# A minibinder on the strands of a Frankiaceae WD40 repeat protein

The starting design, an 86-residue minibinder, sat against a WD40 repeat domain-containing protein from Frankiaceae, whose sequence here may represent a single domain. All structures and binding effects described below were computed, not measured.

Target: MAFTANGHTLATGSGDRTVRLWDVTDPTRPEQIGQPLTGHTSAVMSVAFTANGHTLATGSADQTARLWDVTDPTWPRPFRQPLTSHTSTVASVAFTANGHTLATGSADQTARLWDVT

Starting design: SNRRPFTLLLSKELLAENGLSEEAVASYKGLDVNDPELKLAAIKAATKFAVAFAEENGVTSEYEEDLKLKFDEDKGHYKDIIAEEQ

The predicted pose of the binder on its target:
């Protein structure tokens, strides 16, 4: 799971192949925002936000990473085509501080860097 | 234009230097230890290293070749070296 830097939005990846966004302004009362993000064909293993909270990355057992525009978390949208170079589970994703580069770590024994601007 | 991933091939020594146990490193590299928890920790550590590398060196997806790591005897750790292959 991952929080936005302001701590108001939470992203959760699921074995049901979806990502859910949550309003956690009150952390004792999380409320789901909008519809689940769909597109992955296997379990979502890792999620990360950019520091500005506008882009979400997701890594999956379907061997892909995906990028989502979550500037409006009620209307999340695929940001670009799936990132498909890994040959096994993408189990970890993380952004650089400036949000311009995504790192993806995989059970294929590689980590990869992606320009996401 | 073509946006290719910049691939880091991580060595056993690099993963150990980043605080992973020998068992975690072995699990990540597909050796005899197949503990899913250790494998995940290794993958997370490799991802953190890749972020740190990108922040320090300004690496982009423009490169088509995997990075090679070379042991830097002066600093006592492995370091990614893009320009060493001709």
């Amino acid at each position: 799971m991952a929080f936005t830097a302001n701590g108001h939005t939470l992203a959760t990846g699921s074995g049901d192949r979806t990502v859910r966004l949550w309003d956690v302004t009150d952390p004792t009362r999380p409320e789901q925002i909008g519809q689940p993000l769909t597109g992955h064909t296997s379990a979502v293993m890792s999620v990360a936000f950019t520091a500005n909270g506008h882009t979400l990355a997701t890594g999956s057992a379907d061997q892909t990473a995906r990028l989502w525009d979550v500037t409006d978390p009620t209307w999340p949208r695929p940001f670009r085509q799936p990132l498909t170079s890994h040959t096994s589970t993408v189990a970890s994703v993380a952004f650089t501080a400036n949000g311009h580069t995504l790192a993806t770590g995989s059970a294929d024994q590689t980590a990869r860097l992606w320009d996401v601007t | 234009s073509n946006r290719r991933p910049f691939t880091l091939l991580l060595s056993k020594e690099l993963l150990a230097e980043n605080g992973l146990s020998e068992e975690a490193v072995a699990s990540y590299k597909g050796l005899d230890v197949n503990d899913p928890e250790l494998k995940l920790a290794a993958i997370k550590a490799a991802t953190k290293f890749a972020v740190a590398f990108a922040e320090e060196n300004g690496v982009t997806s423009e490169y088509e070749e995997d990075l090679k790591l070379k042991f830097d005897e002066d600093k006592g750790h492995y370091k990614d070296i893009i320009a060493e292959e001709q």

The binder's strand 1 ran alongside a target strand, with F6 and L8 making backbone hydrogen bonds to target L113 and A111. Its helix 3 lay across the neighboring sheet, from I43 near target A91 to E55 near target T96. Each variant was compared with the parent sequence, the best design up to that point.

## Helix 3 and the supporting fold

E55R was predicted to destabilize the complex severely. The glutamate had rested against target T96 and hydrogen-bonded to the backbone of A97. With arginine, the binder could not be placed reliably, so any blame on the reversed charge is an inference.

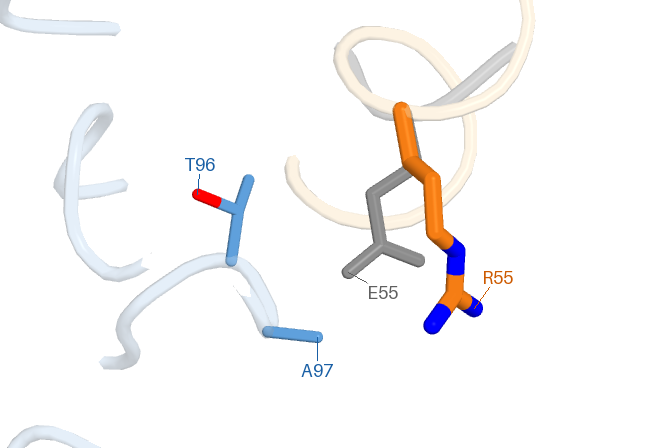
E55R beside target T96 and A97, with the old side chain in gray, the new one in orange and target residues in blue. Only one of the repeated predictions is pictured each time, with dashes for its possible hydrogen bonds; the text counts only contacts that most of the models share.

The pair I43P and K44R gave a poorer predicted binder. I43 had nestled against target A91, G105, S106 and A107, while K44 only grazed S92, and the variant had no dependable pose. Proline may have disturbed the helix, but the two changes were not separated.

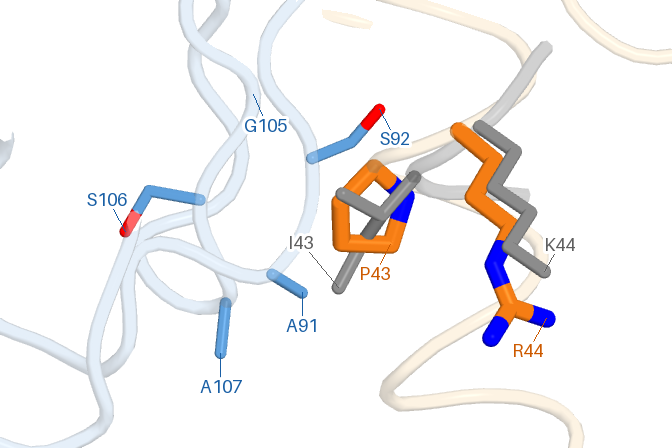
I43P and K44R near target A91, S92 and G105 to A107.

K44I alone left predicted binding about the same. Isoleucine brushed target S92 as lightly as lysine had, suggesting that the charge mattered little. Elsewhere, binder P5 and K29 lost contacts with target R112 and Q109, respectively, at no evident cost.

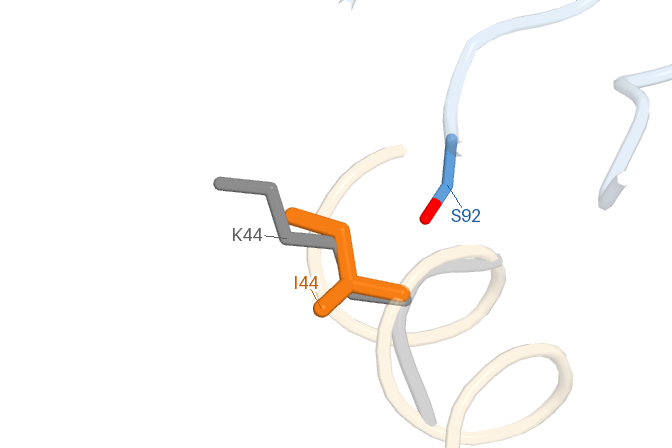
K44I next to target S92.

L14I came out ahead in the prediction and entered the parent sequence. Neither side chain at this helix 1 position touched the target consistently, so the contacts offer no explanation. A change in the binder's internal packing is one possibility.

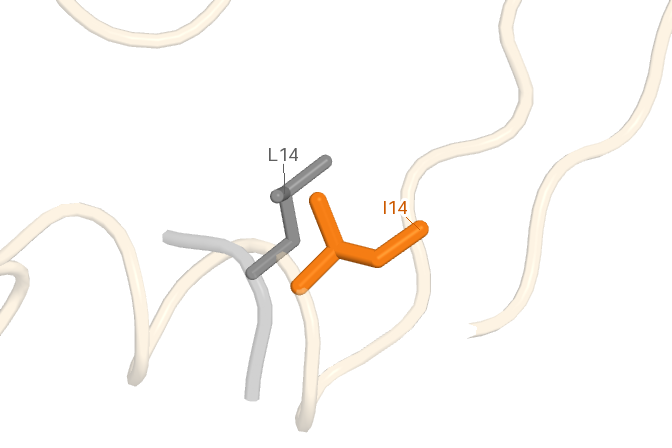
L14I, with no target residue close enough to show.

## The strand edge and the adjoining helix

Together, L8Y and T47N were predicted to bind far more weakly. L8 had touched target A111 and paired with its backbone, whereas tyrosine made no lasting contact. T47 had hydrogen-bonded to target S92 and G105; asparagine kept those partners and added backbone bonds to S92, A103 and T104. Binder V51 also lost touch with target F95. The extra polar bonds may not have made up for broken strand pairing, though neither change was tested alone.

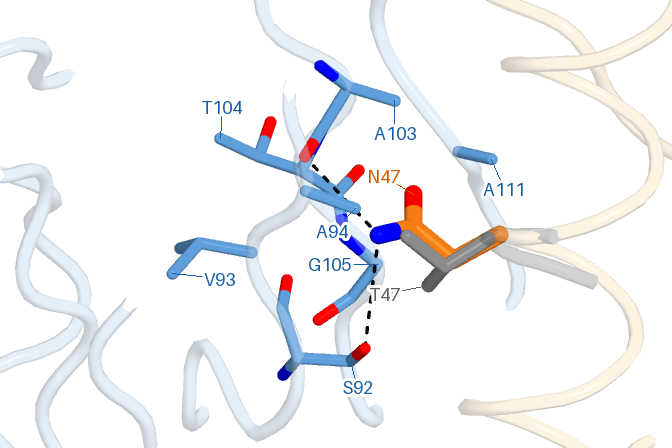
T47N among target S92 to A94, A103 to G105 and A111.

S61G with E65I was predicted to stabilize the complex, and both were carried forward. Neither original residue had held a steady contact. Now G61, in a loop, skimmed target L113 to D115, while I65, in strand 2, lay against target A111 and paired with its backbone.

The pose shifted as well. Binder Y63 took over the backbone bond to target L113 from F6, E62 met target W114, and P5 left R112 and W114. Strand 2 was thus taking up the edge that strand 1 had held. Isoleucine favors strands and suits a nonpolar neighbor such as alanine, which could explain the gain, but this variant could not apportion credit.

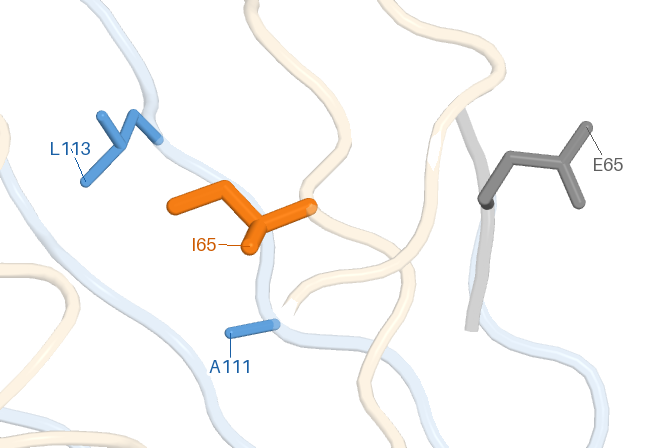
E65I by target A111 and L113, with the old binder laid onto the new pose.

## Helix 3 beside the target's T96 loop

V51Y made a poorer predicted binder. Valine had fitted against target A94, F95 and T96, while tyrosine kept F95 and T96 but lost A94. The ring was probably too bulky to sit as close to the sheet.

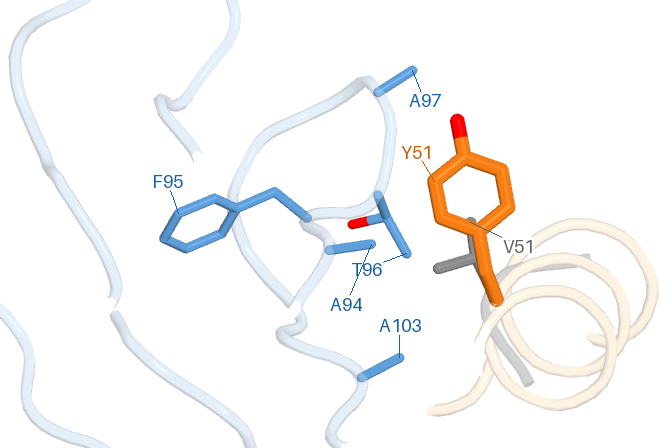
V51Y near target A94 to A97 and A103.

With E55Y, the prediction hardly moved. Tyrosine gave up both the contact with target T96 and the hydrogen bond to A97, and binder V51 slipped off target F95. Those interactions appeared dispensable here, so their loss alone seems unlikely to explain the earlier arginine result.

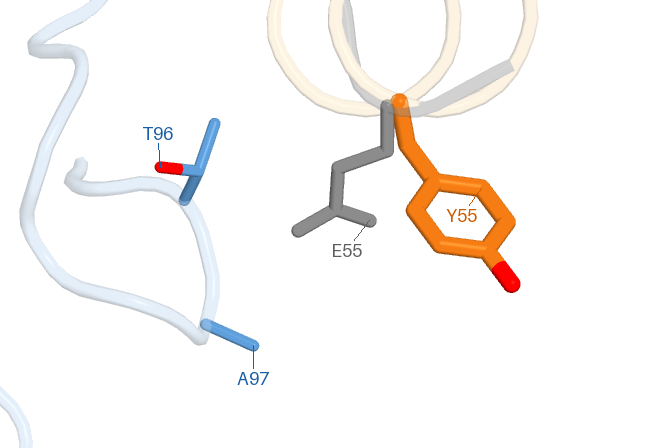
E55Y beside target T96 and A97.

## Strand 2 and its surroundings

The variant combining P5A and L67F was predicted to bind more tightly and became the parent sequence. Position 5 had no regular target contact before or after. Phenylalanine preserved leucine's backbone bond to target Q109 and added packing against Q109, T110 and A111, although binder I65 lost its packing on A111. Broader coverage of the strand might have helped, but so might an indirect effect of P5A.

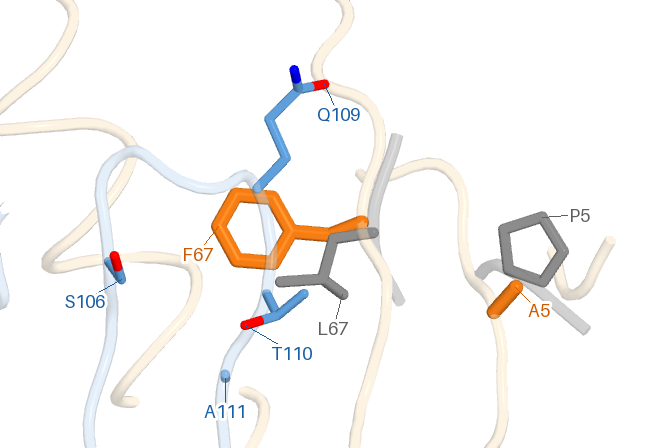
L67F and P5A, with target S106 and Q109 to A111.

E62G with F67E fell far behind in the prediction, and no trustworthy pose emerged. E62 had leaned on target W114, and F67 had anchored the other end of the pairing at Q109. Glycine removed a side chain at one end while glutamate put a charge in place of a nonpolar ring at the other; either could have been responsible.

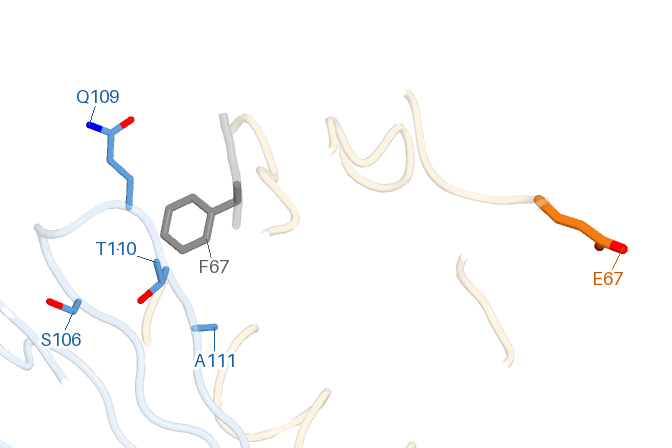
F67E near target S106 and Q109 to A111, with the variant laid onto the earlier pose.

Restoring serine with G61S made no appreciable difference to predicted binding. Glycine had been in glancing contact with target L113 and D115, and serine with L113 only. This pointed to E65I as the likelier source of their earlier joint gain.

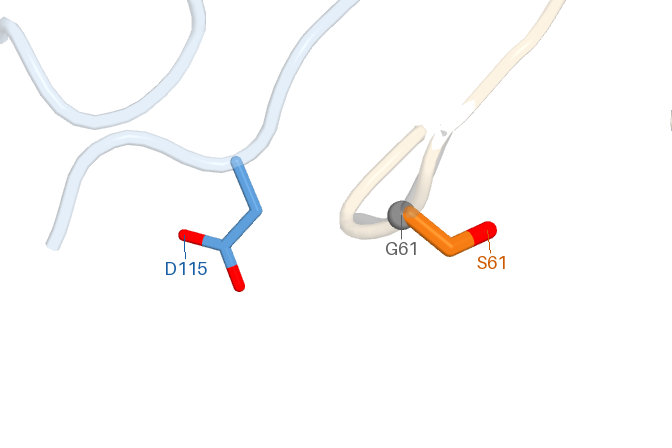
G61S near target D115.

Y63N and D66V together were predicted to weaken binding. Asparagine retained tyrosine's backbone bond and packing with target L113, and valine, like aspartate, only grazed Q109 and T110. The contacts therefore did not explain the loss. Asparagine's smaller surface and lower strand propensity are plausible causes, but D66V may have contributed.

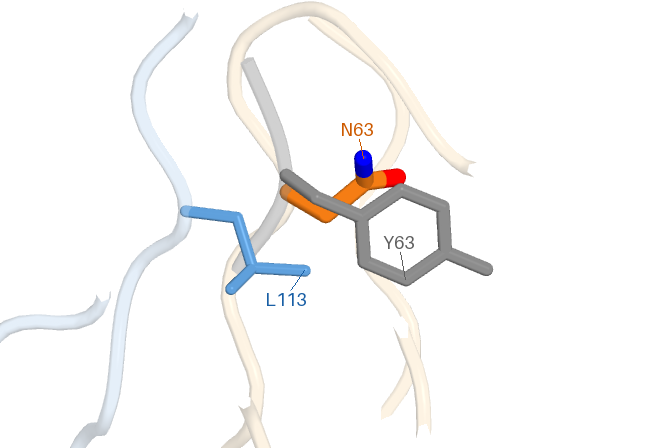
Y63N against target L113.

## The rim of the interface and the strands behind it

E55Q came out level in the prediction. Glutamine reproduced glutamate's contact with target T96 and its hydrogen bond to the A97 backbone, so a negative charge seemed unnecessary.

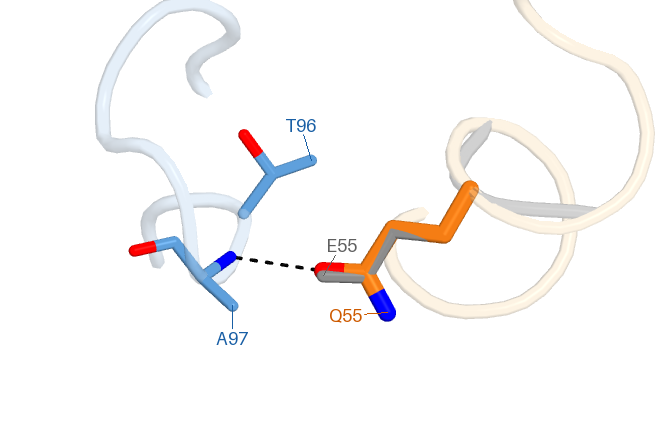
E55Q beside target T96 and A97.

K79L yielded a better predicted binder and was retained. This strand 3 position made no persistent target contact with either side chain. However, binder A50 and I65 gained packing on target L113, I65 regained A111, and V59 let go of L113. Leucine may have settled the binder's fold and so adjusted the interface indirectly.

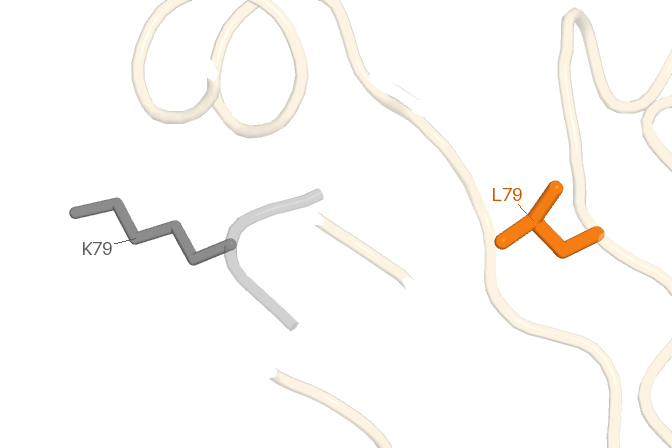
K79L, with the old binder laid onto the new pose and no target residue near enough to show.

Predicted binding was essentially unchanged by K68S. Lysine had only brushed target Q109, and serine's loss of that marginal contact seemed to cost nothing.

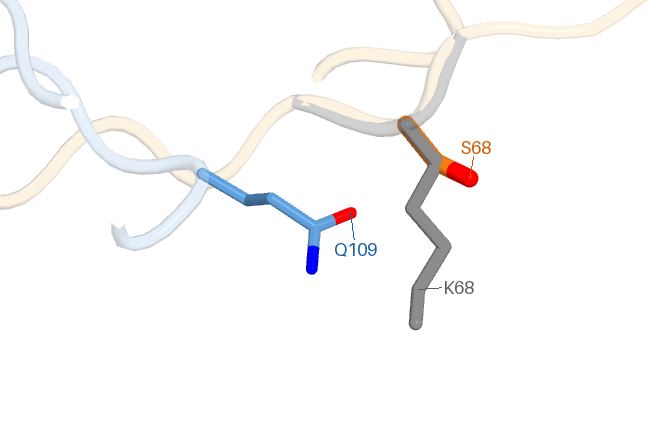
K68S near target Q109.

F67V likewise neither gained nor lost ground in the prediction. Valine kept the backbone bond to target Q109 but dropped the ring's packing on Q109 and T110. Binder T47 gained a hydrogen bond to the target G105 backbone, while E64 lost contact with target T110. An aromatic ring was apparently not essential, which cautions against crediting it for the earlier gain.

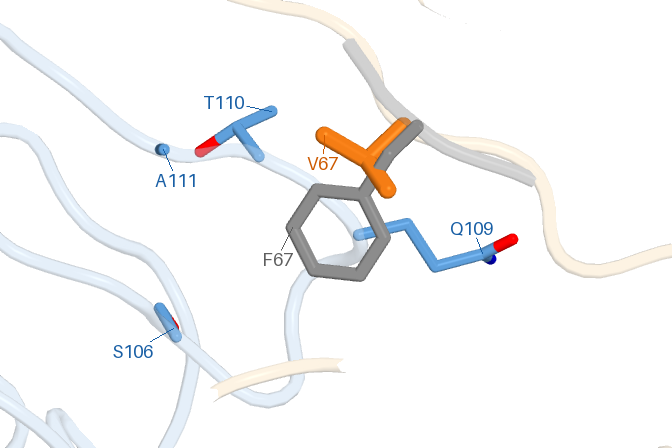
F67V near target S106 and Q109 to A111.

## What the target asks of a binder

The best design carried P5A, L14I, S61G, E65I, L67F and K79L. It was predicted to bind far more tightly than the start, with a confidently modelled interface.

Final design: SNRRAFTLLLSKEILAENGLSEEAVASYKGLDVNDPELKLAAIKAATKFAVAFAEENGVTGEYEIDFKLKFDEDKGHYLDIIAEEQ

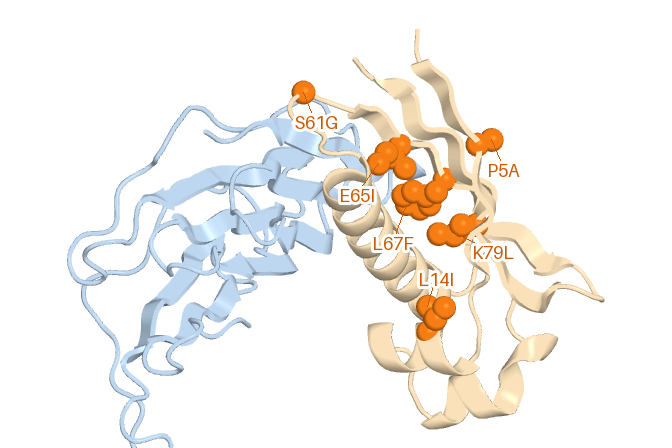
The final complex, with the target in pale blue, the binder in pale orange and the changed side chains as orange spheres.

The predictions favored a binder strand paired along the target's edge, with Y63, I65 and F67 bonding to the backbones of target L113, A111 and Q109. Nonpolar or aromatic, strand-friendly side chains suited these positions, and valine served as well as phenylalanine at 67. Alongside them, binder E62 rested on target W114, and E64 formed a salt bridge with target R112.

Helix 3 supplied the other half. Binder I43 covered the patch around target A91, T47 hydrogen-bonded to target S92, and compact V51 fitted over target A94 to T96, while binder A50, F53 and A54 gathered around target L113. Positions 44, 61 and 68 tolerated the changes tried, and 55 accepted glutamate, glutamine or tyrosine. Away from the interface, I14 and L79 were preferred.

The predictions argued against arginine at 55 and a bulky ring at 51. They also disfavored, though only as pairs, I43P with K44R, L8Y with T47N, E62G with F67E, and Y63N with D66V.